The target is a TetR family transcriptional regulator from Lactobacillaceae.

Target sequence: MQVNTEDARTVRSKQALKDAALNFISHGQDFSIANLLEATEVSRGTFYRHYANKNALIRDVNQDLIQEILDQIDEQFPVARVINLVQERAAFYHQSLNMAINPSFYPELLRQLRQAAGYRLKQVTDPNVRRDLLYQGEVIMAGFWACLARWLTNNMELSQAKLLREFTEIFRISIGANSQTALIWFNFEPLP

Starting minibinder: GRERVVDLLAGLNEFFDAAPDSPLYPRAYALNERLARYYFAEGGSTESAEFREIAREIEEVLAS

Here is the predicted structure of the unmutated complex.
Amino acid sequence: MQVNTEDARTVRSKQALKDAALNFISHGQDFSIANLLEATEVSRGTFYRHYANKNALIRDVNQDLIQEILDQIDEQFPVARVINLVQERAAFYHQSLNMAINPSFYPELLRQLRQAAGYRLKQVTDPNVRRDLLYQGEVIMAGFWACLARWLTNNMELSQAKLLREFTEIFRISIGANSQTALIWFNFEPLP
Amino acid sequence: GRERVVDLLAGLNEFFDAAPDSPLYPRAYALNERLARYYFAEGGSTESAEFREIAREIEEVLAS
Repeated sequence: MQVNTEDARTVRSKQALKDAALNFISHGQDFSIANLLEATEVSRGTFYRHYANKNALIRDVNQDLIQEILDQIDEQFPVARVINLVQERAAFYHQSLNMAINPSFYPELLRQLRQAAGYRLKQVTDPNVRRDLLYQGEVIMAGFWACLARWLTNNMELSQAKLLREFTEIFRISIGANSQTALIWFNFEPLP
Repeated sequence: GRERVVDLLAGLNEFFDAAPDSPLYPRAYALNERLARYYFAEGGSTESAEFREIAREIEEVLAS
């Protein structure tokens, strides 16, 4: 279909800025707006038409990556698929989960996953069990992302399948009596 | 309108780069976020009293 020339240029400029920011983050490089403008040949005026500052651009990039994870959620948090996504973007997650140059990513990821878990766990009719699972889920998620951060630091020395098995065992030990109810949210099925 | 917003944002961000240790940095950053919320998130007019106040405060910081 025909695209308006101004609309196409606007889309290309915004995407160019986002791609450059993603690239800087993935290489562990702090950067300025000037660095972005030089790397993309986007004008200063065009940048400020889209973003109020560098952090606004980084938040938009972070949201894209968070959405990639949210798009895998079909009622459950798919642990194996998330491990695979993290490996596919290992450089980004290495920088962002270790909170080195992209410290806003992890808190926002957790906030959105917490919302998804809370929505799903509404099916648990006993409010005491639901509350307990929400607290347990906080520990499990913090542990999961910490394991992934360690795995990335160690150059992904474990296979995805091995990592999944190690974490599944930690999950079973940690959650105990509520483990079957917690599977309303957590899915540990391996990739096909 | 939009050119005015772009000029204010550019000035603030040049200030952030040039003066990372300024005691005015937290106020400048708060004004940057306030302008962004007013204009981009809320669709606020550049003809309003609220915009004029935001612009005035930004100009005050940048003149310091």

All structures and binding changes here are computed, and none has been confirmed by measurement.

## Mutant 1: L9I+E14Q

Problem: Does L9I+E14Q make the binder hold the target better?

Solution: No, predicted binding is far worse. In the parent sequence, the binder's first helix rests L9 against target Y48 and A52, while E14 forms a salt bridge with target R44. The mutant has no reliable pose. Branching near the backbone at 9 or losing the charge at 14 could be responsible.

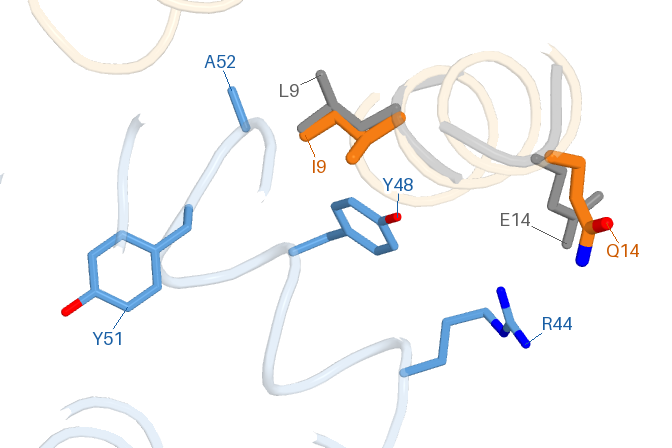
L9I+E14Q laid onto the parent's pose near target R44, Y48 and A52, with old side chains gray, new ones orange and target residues blue. Only one of the repeated predictions is pictured each time, with dashes for its possible hydrogen bonds; some don't hold up in repeat predictions, and the text doesn't count them.

## Mutant 2: V6N+Y29A

Problem: Would dropping V6N+Y29A from the panel mean missing a better binder?

Solution: No, predicted binding declines sharply. Binder V6 lies against target G45 and Y48, while Y29, on the second helix, only grazes target N53, N55 and R59. The mutant cannot be placed with confidence. Polar asparagine may suit valine's patch poorly, though the missing ring could also matter.

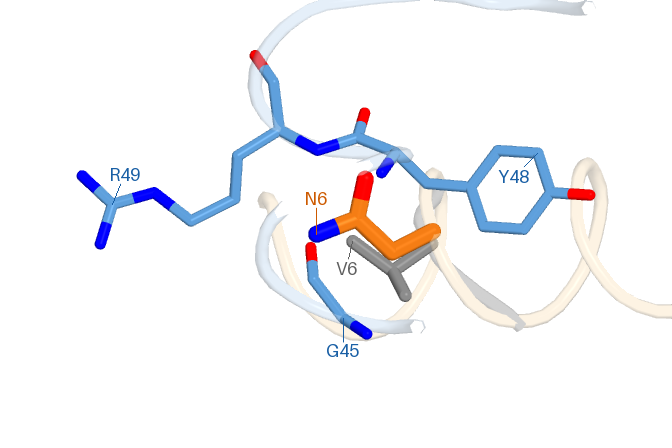
V6N overlaid on the parent's pose beside target G45, Y48 and R49.

## Mutant 3: V61I

Problem: After V61I, does binding go down?

Solution: No, it is predicted to go up, and this becomes the parent sequence. Neither side chain at 61, on the third helix, keeps contact with the target. Elsewhere, binder R2 gains a hydrogen bond to the backbone of target G45, and V6 trades target Y48 for R44. The benefit is presumably indirect, perhaps from packing within the binder.

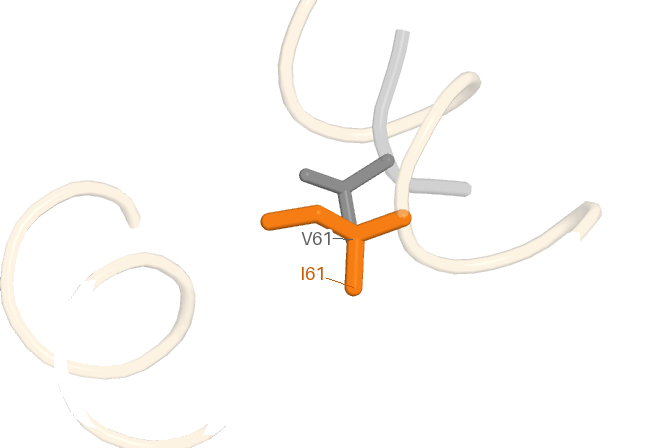
V61I, with no target residue near enough to draw.

## Mutant 4: L9Y+A36E

Problem: How does predicted affinity change with L9Y+A36E?

Solution: It falls steeply. Binder L9 contacts target Y48, and A36, on the second helix, sits against target A52. No dependable pose emerges. Both swaps add bulk and polarity at nonpolar contacts, so either might disturb the fit.

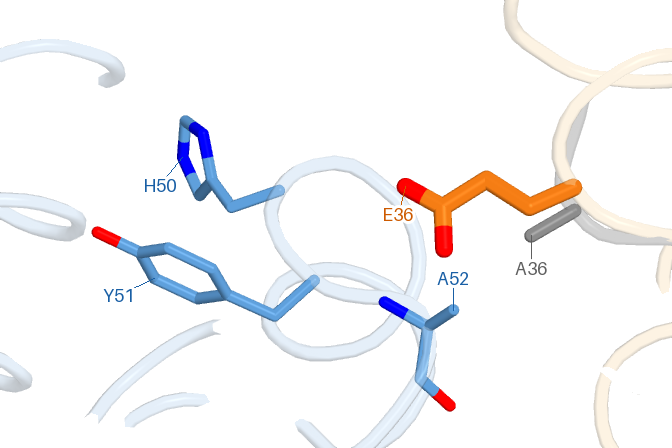
A36E placed on the parent's pose near target H50, Y51 and A52.

## Mutant 5: D17E+N32E

Problem: We need a binder at least as good as the parent sequence. Does D17E+N32E clear that bar?

Solution: No, it is predicted to fall far short. Binder 17 barely reaches the target either way. Binder N32 hydrogen-bonds to N53 and the backbone of A52 in a target loop, but glutamate keeps only the N53 bond. The pose shifts, and binder N13 also loses its bond to A52. Unlike asparagine, glutamate cannot donate a hydrogen bond, which may explain the disruption.

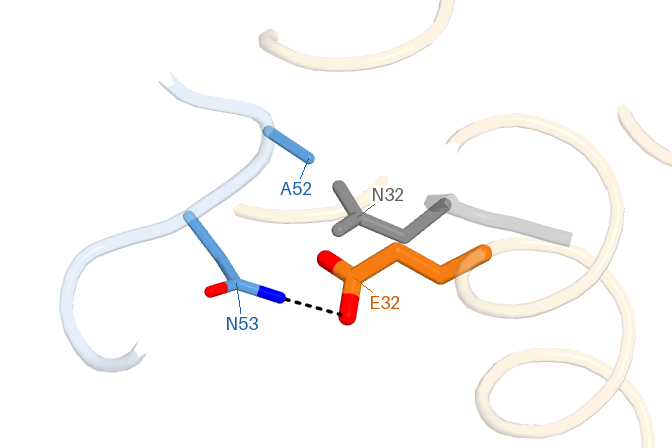
N32E beside target A52 and N53.

## Mutant 6: N13Q

Problem: Does N13Q improve binding?

Solution: No, the prediction is far worse. Binder N13, on the first helix, nestles among target I33, Y48 and N53 and hydrogen-bonds to the A52 backbone. Glutamine retains I33 but bonds to the backbone of target K54 instead. The amide is the same, so the extra length seems to misplace it.

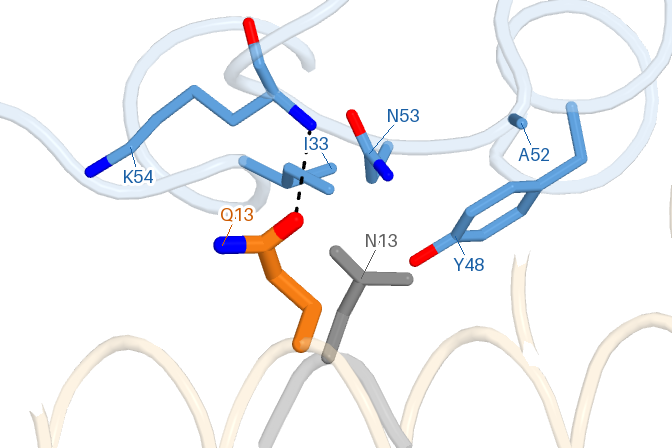
N13Q among target I33, Y48, A52, N53 and K54.

## Mutant 7: A10L+E33L

Problem: If we leave out A10L+E33L, do we miss a better binder?

Solution: No, modelled binding drops a long way. Binder A10 touches target R44 and Y48, while E33 sits at the fringe of target A52, N53 and R59. The mutant finds no convincing pose. Both leucines would face polar groups they cannot bond with, a possible cost at either site.

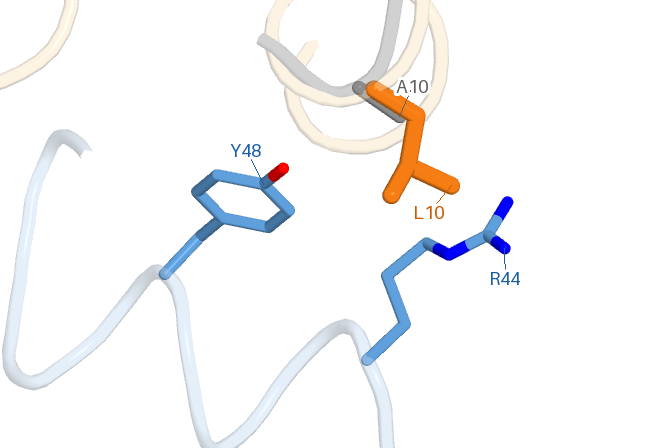
A10L superimposed on the parent's pose near target R44 and Y48.

## Mutant 8: A10D+E57Q

Problem: Does binding weaken after A10D+E57Q?

Solution: No, it is predicted to strengthen, and both swaps carry forward. Binder D10 keeps alanine's packing while adding a salt bridge to target R44 and hydrogen bonding to target Y48. Binder 57, on the third helix, stays off the interface. Aspartate is the likelier contributor, although it is not tested alone.

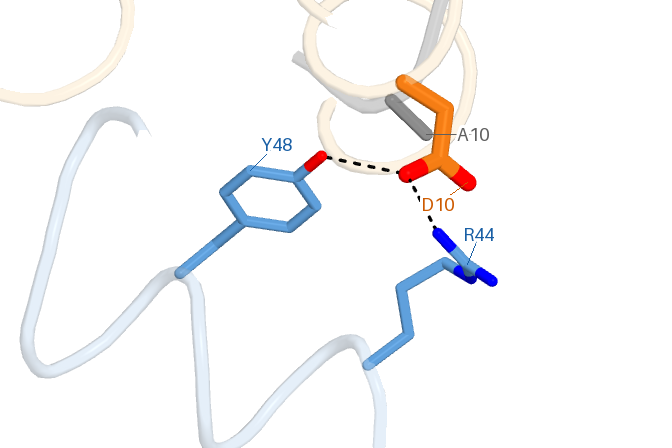
A10D with target R44 and Y48.

## Mutant 9: N13M+A36R

Problem: What does N13M+A36R do to predicted affinity?

Solution: It lowers it greatly. Binder M13 packs against the target but cannot make asparagine's bond to the A52 backbone. Binder R36 leaves target A52 and reaches the backbones of Y48 and H50, while D17 loses its salt bridge to target K54. The new contacts apparently fail to repay these losses.

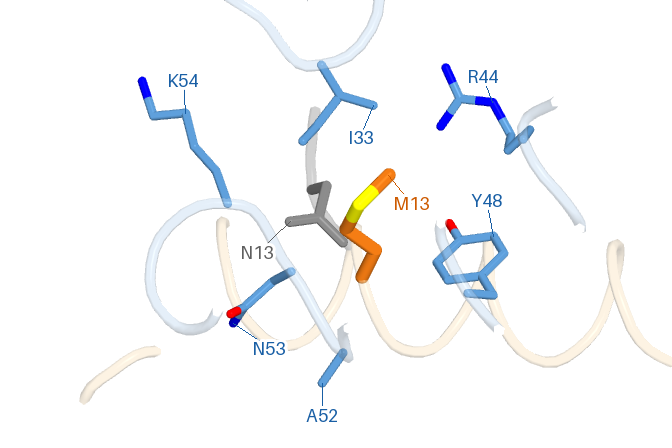
N13M near target I33, Y48, A52 and N53.

## Mutant 10: E33K+F40P

Problem: Is E33K+F40P at least as good as the parent sequence?

Solution: No, it is computed to be far weaker, with no trustworthy pose. Lysine puts a positive charge at binder 33, near target R59. Proline removes the binder ring that covers target Y48 and R49, and may distort the second helix. Either could be costly.

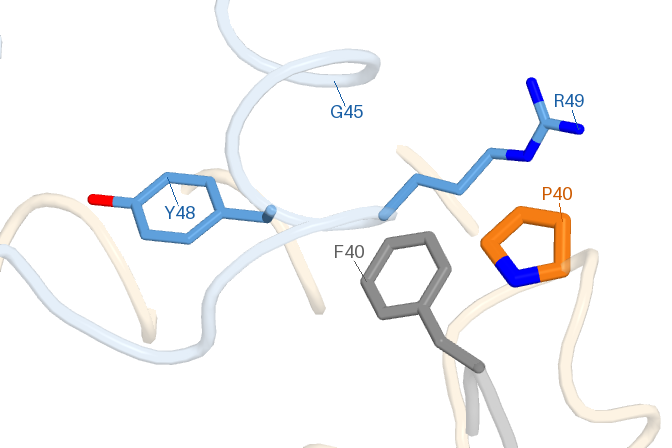
F40P laid onto the parent's pose by target G45, Y48 and R49.

## Mutant 11: R2E+D21G

Problem: Does R2E+D21G bind the target better?

Solution: Yes, predicted binding goes up, giving a new parent sequence. At the start of the first helix, binder R2 bonds to the backbone of target G45, whereas E2 forms a salt bridge with target R49. Binder 21, in a loop, has no lasting target contact. Matching the target's positive charge plausibly helps, though glycine may contribute.

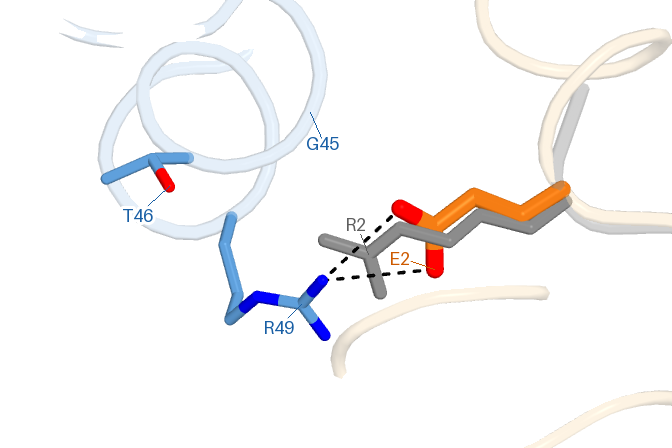
R2E near target G45, T46 and R49.

## Mutant 12: L9I+E33Y

Problem: Would skipping L9I+E33Y cost us a better binder?

Solution: No, expected binding declines heavily. Binder I9 still touches target Y48, and Y33 turns glutamate's glancing contacts into packing on target A52 and a hydrogen bond to R59. Binder Y29 loses its bond to target N53. These contacts do not readily explain so large a fall.

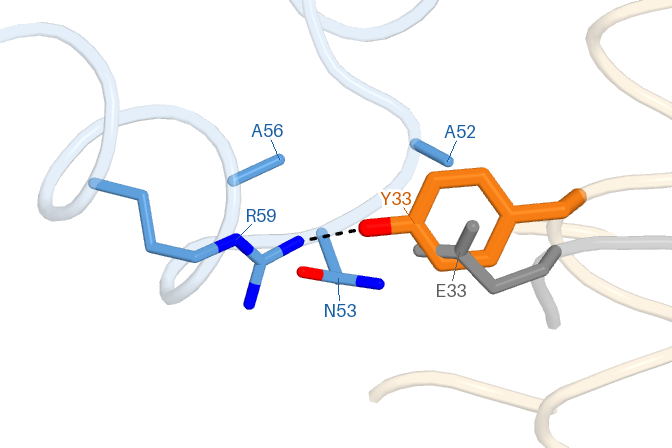
E33Y beside target A52, N53 and R59.

## Mutant 13: G21R+N32Q

Problem: After G21R+N32Q, is binding lower?

Solution: Yes, much lower by prediction. Binder 21 remains away from the target, and Q32 preserves asparagine's bonds to target A52 and N53, though Y29 again loses its bond to N53. The longer amide may be strained, or the binder's loop may miss glycine; the contacts cannot decide.

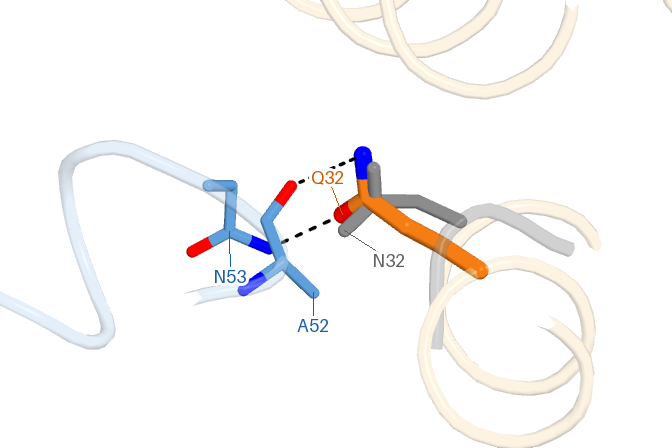
N32Q against target A52 and N53.

## Mutant 14: D17E+A36E

Problem: Which way does predicted affinity move with D17E+A36E?

Solution: Down, by a wide margin. Binder 17 keeps its salt bridge to target K54, and binder 36 still contacts target A52. The contacts offer no explanation, although crowding a charged group into alanine's place could carry a penalty.

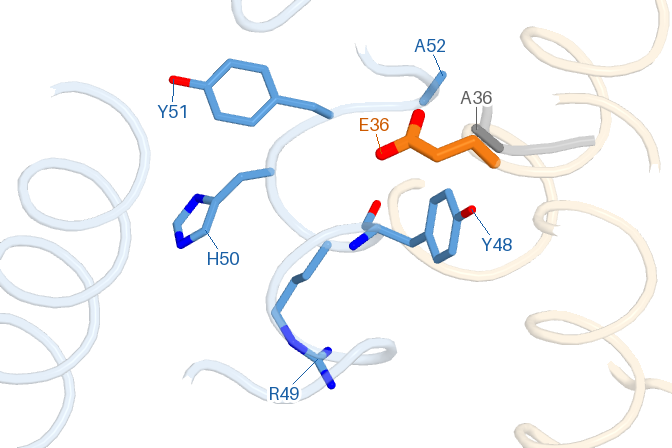
A36E near target Y48, R49, H50, Y51 and A52.

## Mutant 15: A36M+F40D

Problem: Does A36M+F40D measure up to the parent sequence?

Solution: No, its predicted binding falls well below. Binder M36 adds contact with target Y51, but D40 gives up phenylalanine's packing on target Y48 and R49. Despite its charge, it forms no salt bridge with R49. Losing the ring probably hurts, and bulk at 36 may too.

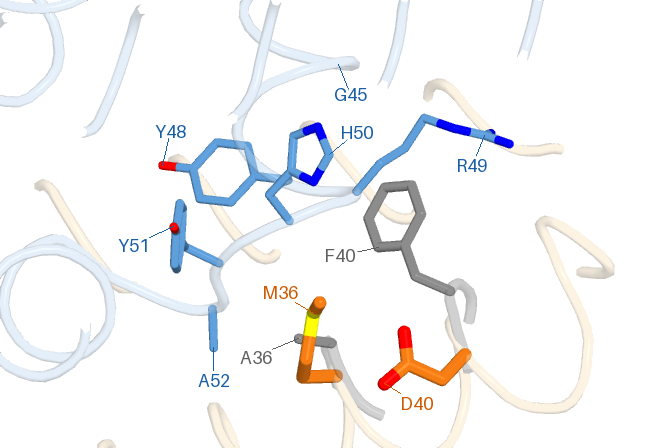
A36M+F40D facing target Y48, R49, Y51 and A52.

## Mutant 16: L9M+D10I

Problem: Does L9M+D10I give tighter binding?

Solution: No, it is predicted to bind worse. Binder M9 reaches target A52 as well as Y48. Binder I10, however, only packs against target R44, surrendering the salt bridge and aspartate's contacts with Y48. That loss seems to outweigh any gain at 9.

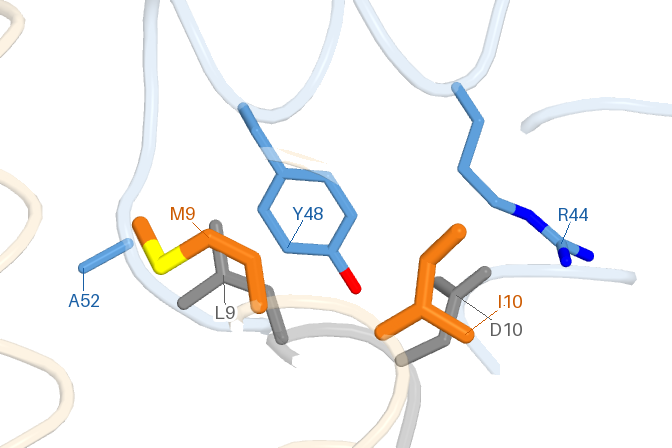
L9M+D10I near target R44, Y48 and A52.

## Mutant 17: L9F+D10Y

Problem: Would dropping L9F+D10Y mean missing a better binder?

Solution: Yes, it is predicted to bind better and becomes the parent sequence. Binder F9 spans target Y48 and A52. Binder Y10 forfeits aspartate's polar bonds but, unlike isoleucine, stays against both target R44 and Y48. Binder N13 regains target Y48, and Y29 moves its bond from target N53 to N55. Broad aromatic packing may replace the salt bridge, though neither ring can take sole credit.

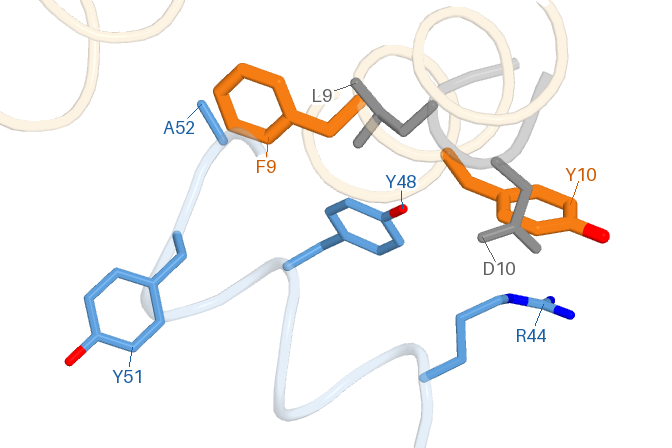
L9F+D10Y around target R44, Y48, Y51 and A52.

## Mutant 18: V6F+N32L

Problem: Does binding go down after V6F+N32L?

Solution: Yes, predicted binding drops steeply, and no credible pose remains. Binder V6 fits against target G45, Y48 and R49, where a ring may be too large. Leucine at binder 32 cannot make asparagine's hydrogen bonds to target A52 and N53.

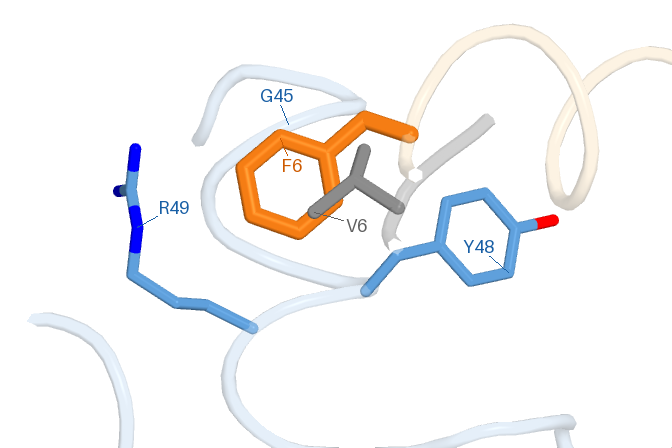
V6F overlaid on the parent's pose beside target G45, Y48 and R49.

## What the target wants

The best design is mutant 17, which carries R2E+L9F+A10Y+D21G+E57Q+V61I and is predicted to bind far better than the start.

Final sequence: GEERVVDLFYGLNEFFDAAPGSPLYPRAYALNERLARYYFAEGGSTESAEFREIARQIEEILAS

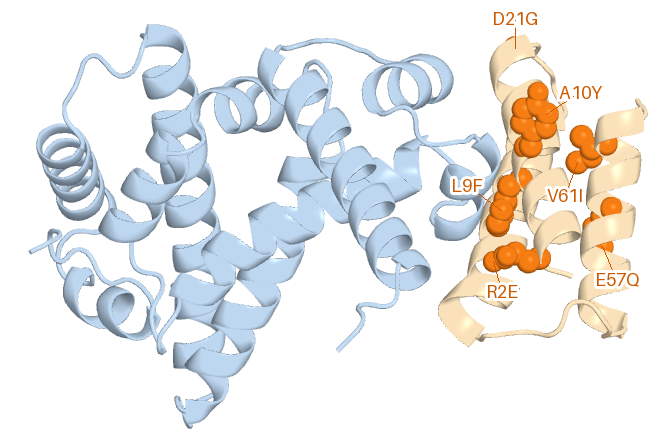
The final complex, with the target pale blue, the binder pale orange and side chains that differ from the start as orange spheres.

The predictions favor covering the target helix around R44, Y48 and R49 with a compact valine at binder 6 and aromatic rings at 9, 10 and 40. Aspartate also appears to suit 10. Acidic side chains fit at binder 2, opposite target R49, and at 33, opposite target R59.

At the target's A52 and N53 loop, they favor short asparagines at binder 13 and 32, bonding to the backbone, and a small alanine at 36. Isoleucine at binder 61 appears to help from outside the interface.

They argue against lengthening or replacing those asparagines, enlarging 36, removing the ring at 40, or putting isoleucine at 9. Apart from N13Q, these warnings come from paired swaps, so the blame for each remains uncertain.